# Designing a minibinder for 4-carboxymuconolactone decarboxylase

The target is 4-carboxymuconolactone decarboxylase from Nonomuraea: MKEPLNFAMTVEHLFAEVWSREAISDRDRRLLLVGLLVGQGLDEAVEVQLETALRTGDLSAEELRETVVFLTHYAGWARGARLNALAEDLIDRVIMN

The starting binder is: PDEIIKFFLSVLNSNDGDKEKLEEALKLLKKELKKQQKAVDEFKKNSKDLDDDDKKELKERLKALNILDMMVTFLIIFLHNQ

All structures and effects described here are computed predictions, plausible but untested by experiment.

## Contacts across the binder's helices

The binder's Q37 (helix 2) rests against target R55, and its F74 (helix 3) against target F7, V11 and L14. True or false: Q37N with F74E would cost some binding?

False; binding is predicted to improve, and this mutant becomes the current lead. N37 hydrogen-bonds to target E51 and R55, while E74 keeps only L14. The new bonds may outweigh the lost hydrophobic contact, but neither replacement is tested alone.

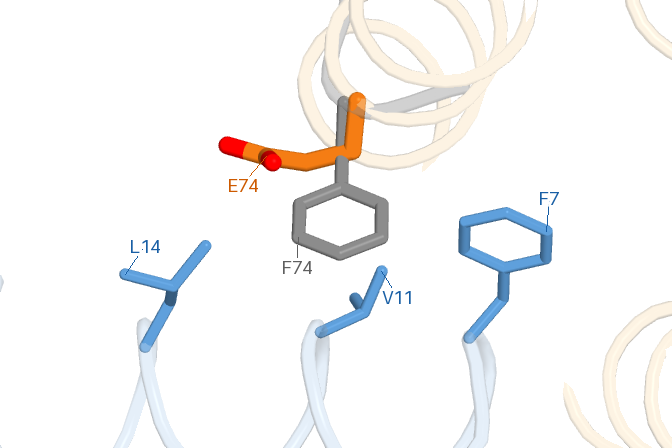
F74E near target F7, V11 and L14, with the old side chain gray, the new one orange and target residues blue. Throughout, dashed lines are the polar contacts of just the one model drawn; the text follows the consensus of the predictions, so the two can differ.

Binder N13 (helix 1) hydrogen-bonds to target N6 and touches A8, while binder L65 (helix 3) lies against target R55. How would N13Y with L65H affect the bound state?

It is predicted to be greatly destabilised. Y13 meets target P4, A8 and E12, and H65 trades R55 for T52. Either new ring could be responsible.

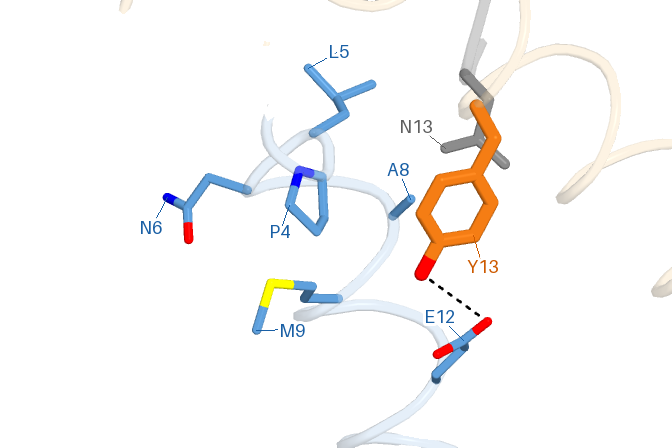
N13Y beside target P4, N6, A8 and E12.

Binder L33 (helix 2) grazes target V48, and binder H80 (helix 3) touches target L42. Does L33F with H80R damage binding?

It doesn't; predicted binding is stable. F33 reaches target V48 and E51, and R80 adds a hydrogen bond to the target's Q40 backbone. The binder shifts and its N37 loses the bond to E51, so gains and losses may cancel.

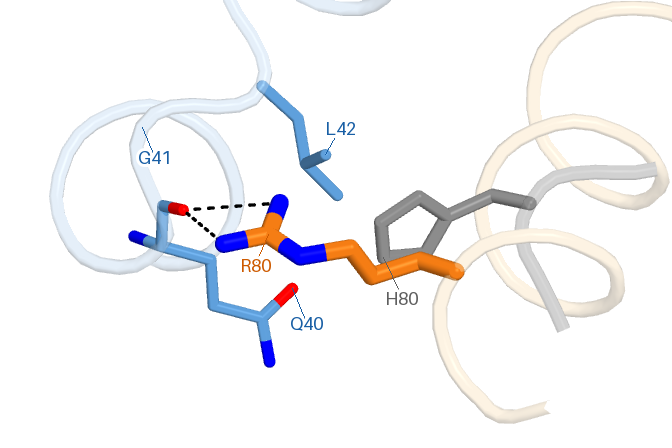
H80R beside target Q40, G41 and L42.

## A loop and the charges of helix 2

Binder D16, in a loop, touches target N6. Does binding survive D16E intact?

Yes, in the prediction. The longer E16 keeps both the charge and the contact.

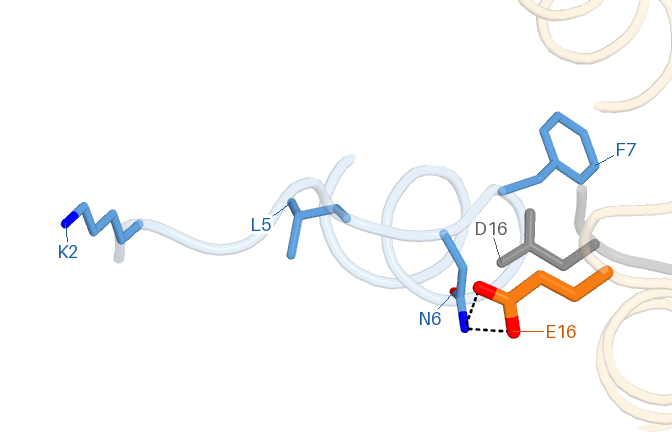
D16E near target L5, N6 and F7.

Binder K30 forms a salt bridge with target E44. If we introduce K30E, should the binder improve?

No, expect no meaningful change. E30 has no lasting target contact, which suggests that this bridge contributes little.

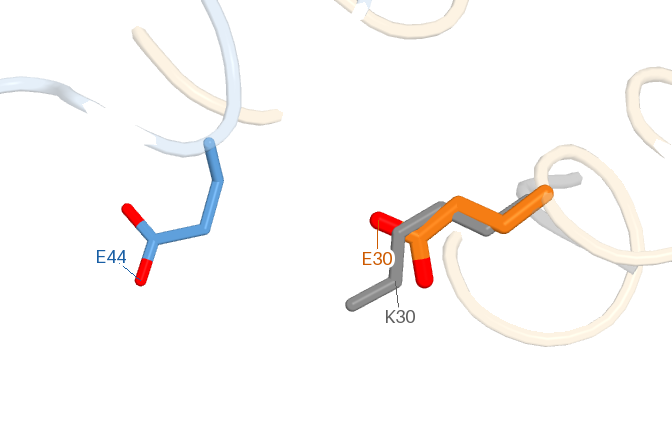
K30E and target E44.

Binder D41 forms a salt bridge with target R55. True or false: D41S would cost some binding?

True, predicted binding drops. S41 only brushes R55, the binder shifts, and its F78 leaves target F7. A short, neutral serine probably cannot replace the charge pairing that helps position the binder.

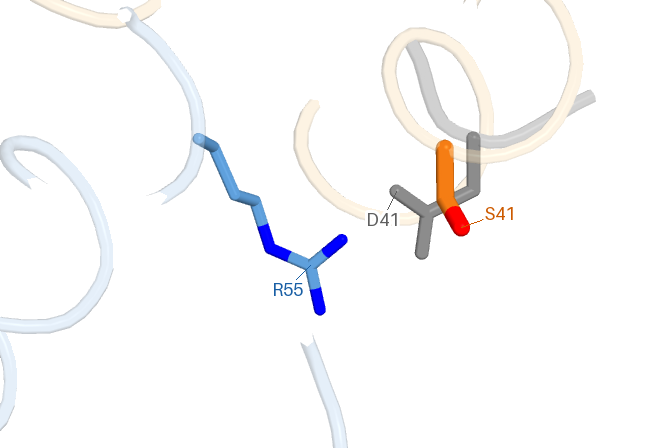
D41S and target R55.

## The hydrophobic face of helix 3

Binder I77 sits against target L37. What would I77V do to the bound state?

It is modelled as essentially unaltered. The shorter V77 only skims target L37 and L42, so close packing here seems optional.

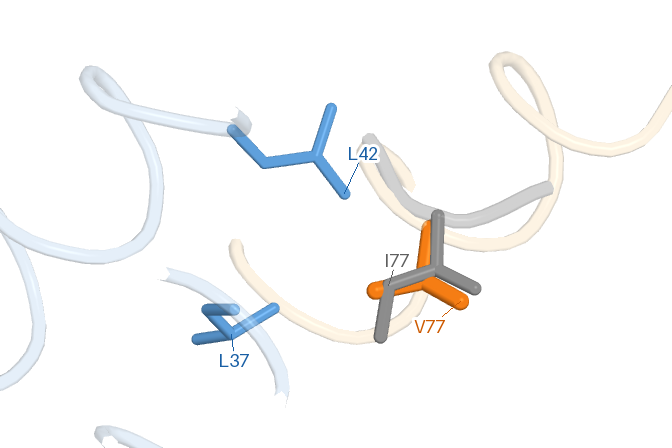
I77V beside target L37 and L42.

Binder V72 contacts target V48. Does V72I harm binding?

It doesn't; predicted binding improves, and V72I joins the current lead. I72 still meets V48, and its extra carbon probably fills that hydrophobic contact better. Nearby, binder D69 gains a hydrogen bond to target T52.

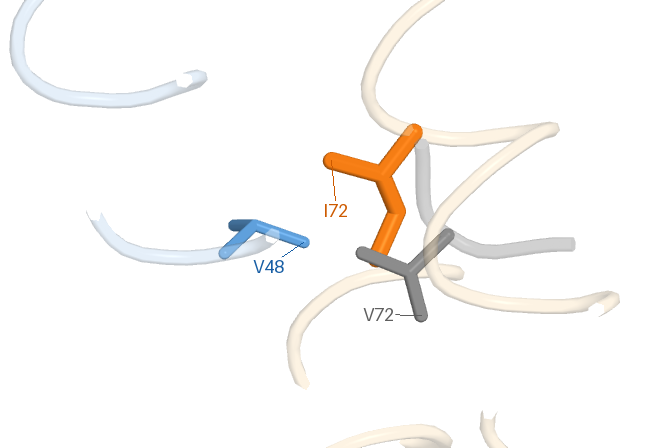
V72I and target V48.

With I72 in place, binder I77 still touches target L37. Does binding survive I77V in this setting?

Yes, it is predicted to hold. V77 again makes only faint contact with L37, apparently at little cost, and the current lead keeps I77.

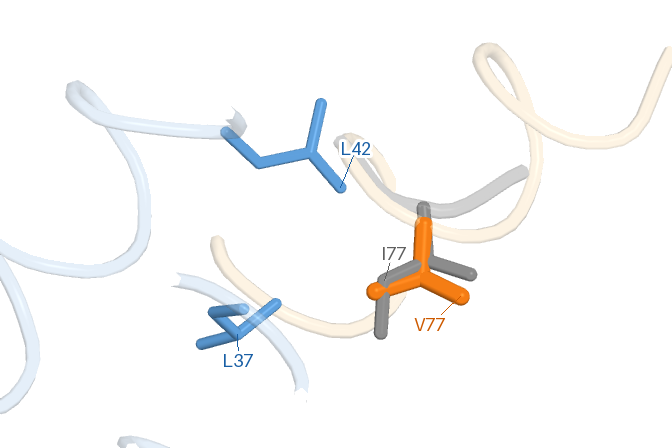
I77V near target L37 and L42.

Binder I76 lies against target E44 and A45. Should we expect I76R to improve the binder?

No, expect a decline. R76 forms a salt bridge with E44 and still touches A45. A flexible, charged chain probably covers this spot less well than compact isoleucine, and the bridge does not compensate.

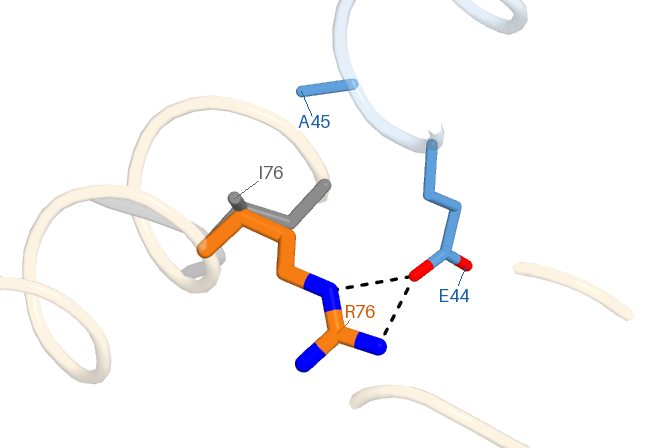
I76R beside target E44 and A45, with the old binder laid onto the new pose.

## Helix 1 and the flanks of the interface

Binder L9 (helix 1) contacts target T10 and L14. True or false: L9V would cost some binding?

False; predicted binding is retained. V9 merely grazes target A8 and E12, suggesting that little depends on this side chain.

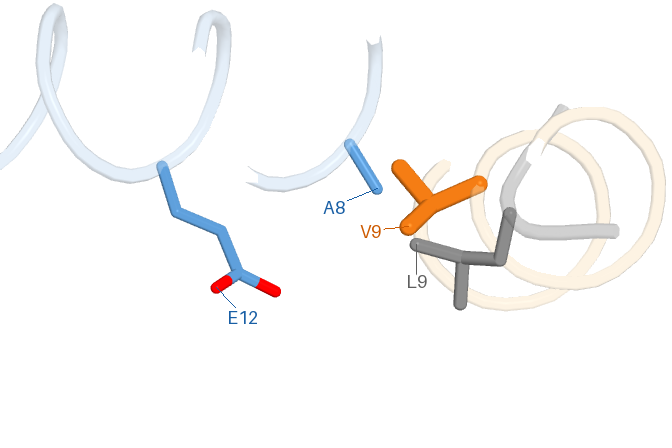
L9V near target A8 and E12, with the old binder laid onto the new pose.

Binder D41 pairs with target R55, and binder L62 (helix 3) touches target T56. How would D41N with L62A affect the bound state?

The model has it destabilised. A62 still reaches T56, but N41 loses the salt bridge and binder L65 leaves R55. As with D41S, the missing charge is a likely cause, though the smaller A62 may contribute.

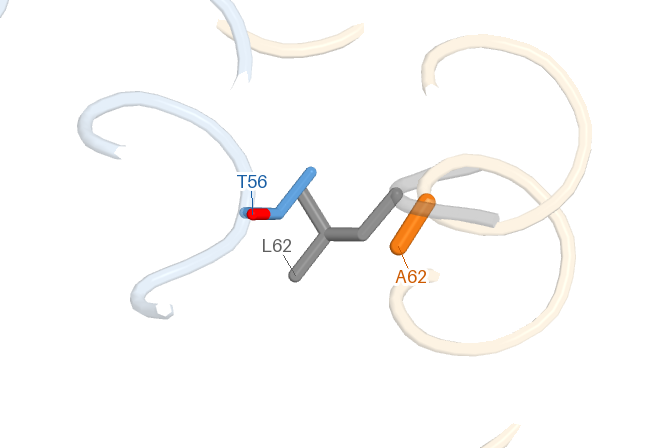
L62A and target T56, with the old binder laid onto the new pose.

Binder I77 meets the hydrophobic target L37. Is I77E damaging?

It isn't; computed binding holds steady. E77 keeps L37 and hydrogen-bonds to target Q40, which may offset the cost of placing a charge there.

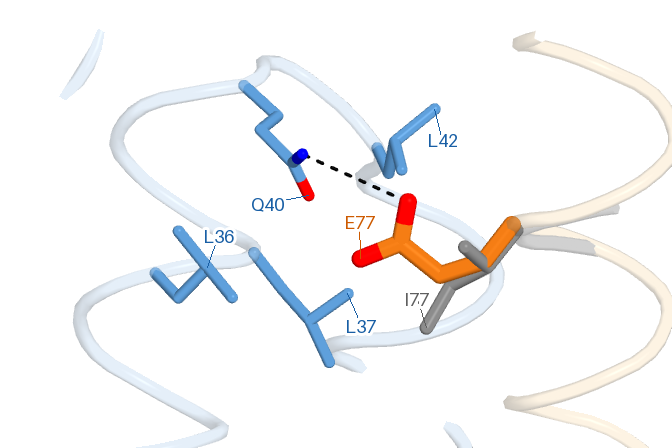
I77E among target L36, L37, Q40 and L42.

In helix 1, binder K6 has no consistent target contact, while L9 touches target T10 and L14. Does binding come through K6E with L9F intact?

Yes, as modelled. E6 stays clear of the target, and F9 settles against target V11 and E12. Position 9 appears indifferent to size.

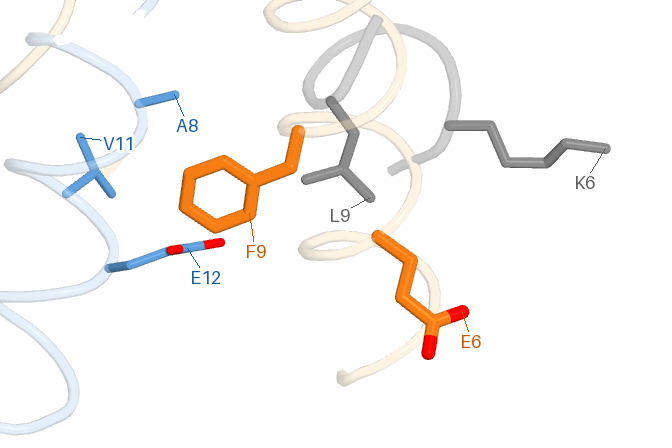
L9F and K6E, shown with target A8, V11 and E12 and the old binder laid onto the new pose.

Binder H80 rests against target L42, in a loop. Would H80T make a better binder?

No, little change is expected. T80 keeps the contact, which apparently needs no ring.

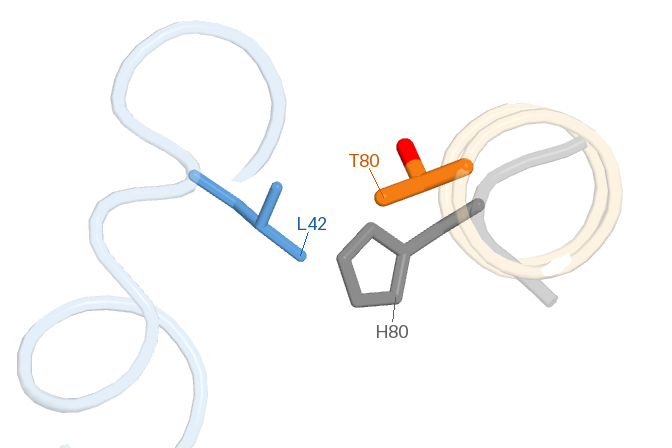
H80T and target L42, with the old binder laid onto the new pose.

Binder F8 (helix 1) brushes target L14, and binder I67 (helix 3) contacts target A8 and V11. True or false: F8N with I67Q would cost some binding?

False; binding is predicted to be retained. N8 loses touch with the target, and Q67 lies against target F15. Neither original contact seems essential.

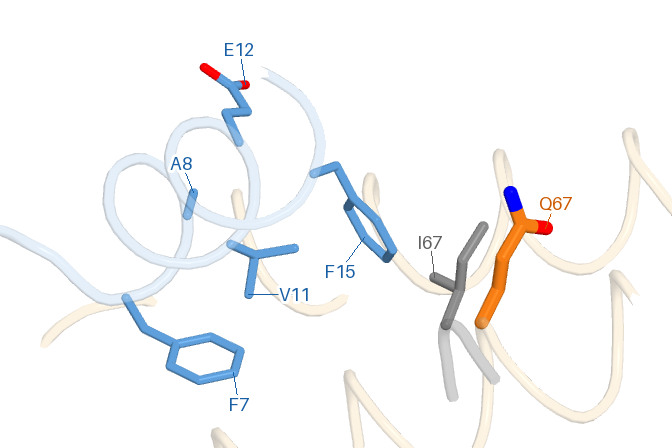
I67Q near target A8, V11 and F15.

## Helix 3 opposite target R30, T52 and R55

Binder L65 lies along target R55. What impact would L65F have on the bound state?

It is predicted to be severely destabilised. F65 leaves R55 and only grazes target T52, while binder D69 loses its hydrogen bond to target Q49. Histidine also left R55, so a rigid ring probably fits poorly where leucine nestles against the arginine.

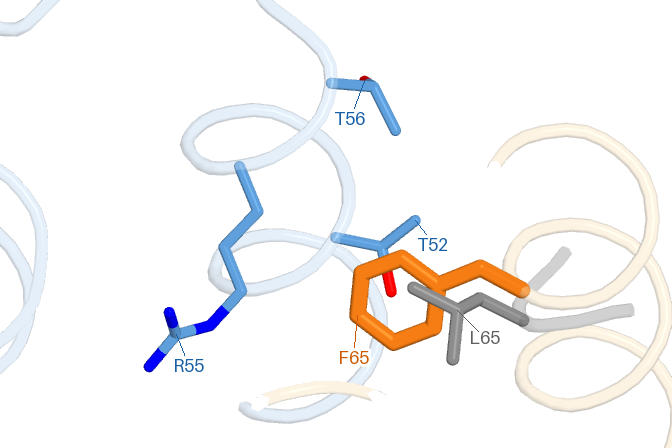
L65F beside target T52, R55 and T56.

Binder N66 hydrogen-bonds to target R30. Binder D69 forms a salt bridge with R30, hydrogen-bonds to target Q49 and T52, and touches V48. Does N66W with D69W damage binding?

It does; predicted binding suffers badly. W66 meets target F15 and W19, and W69 contacts many neighbours, but the polar links to R30 vanish. The binder shifts, its L65 leaving target R55 and its M71 leaving F15. Crowding is likely, though either tryptophan could cause it.

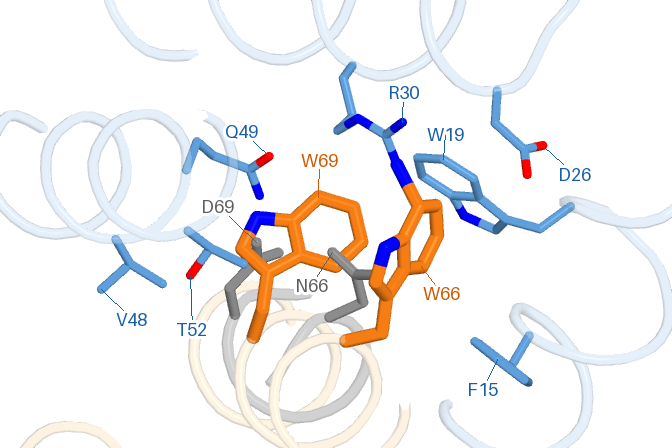
D69W and N66W among target F15, W19, R30, Q49 and T52.

In the current lead, binder D69 still has its salt bridge to target R30 and its bonds to Q49 and T52. Does binding survive D69A?

Yes, and it is predicted to improve, so this mutant becomes the current lead. A69 gives up the bridge but touches T52 and hydrogen-bonds to Q49 through its backbone, while binder T73 gains contact with target L37. Burying aspartate may cost more than its bonds repay, whereas alanine is small and favors a helix.

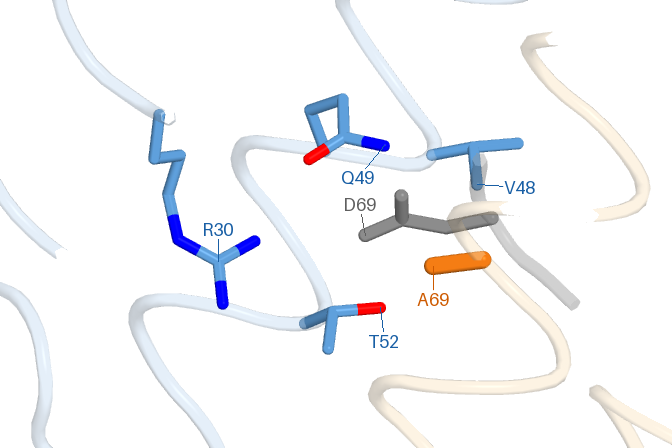
D69A among target R30, V48, Q49 and T52.

## What the target wants from a binder

The best design carries Q37N, V72I, D69A and F74E, and is predicted to bind far better than the start: PDEIIKFFLSVLNSNDGDKEKLEEALKLLKKELKKQNKAVDEFKKNSKDLDDDDKKELKERLKALNILAMMITELIIFLHNQ

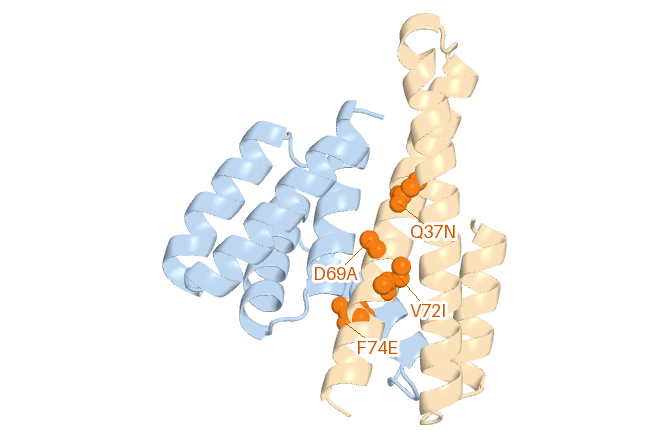
The final complex, with the target pale blue, the binder pale orange and side chains that differ from the start as orange spheres.

The predictions favor a closely fitting helix 3, with leucine at binder position 65 against target R55, small alanine at 69 by T52, and isoleucines at 72 against V48 and at 76 against E44 and A45. On helix 2 they favor aspartate at 41, paired with target R55. Binder N37 bonds to target E51, though its predicted benefit is not separated from that of F74E.

Binder M70 and M71 cover target F15, and binder N66 and T73 hydrogen-bond to target R30 and Q49, but none is tested alone. Binder positions 9, 16, 30, 77 and 80 tolerate the replacements tried.

The predictions argue against rings at binder position 65, paired tryptophans at 66 and 69, arginine at 76 and a neutral residue at 41. Salt bridges need judging individually: the one to target R55 appears valuable, while those to E44 and R30 appear dispensable.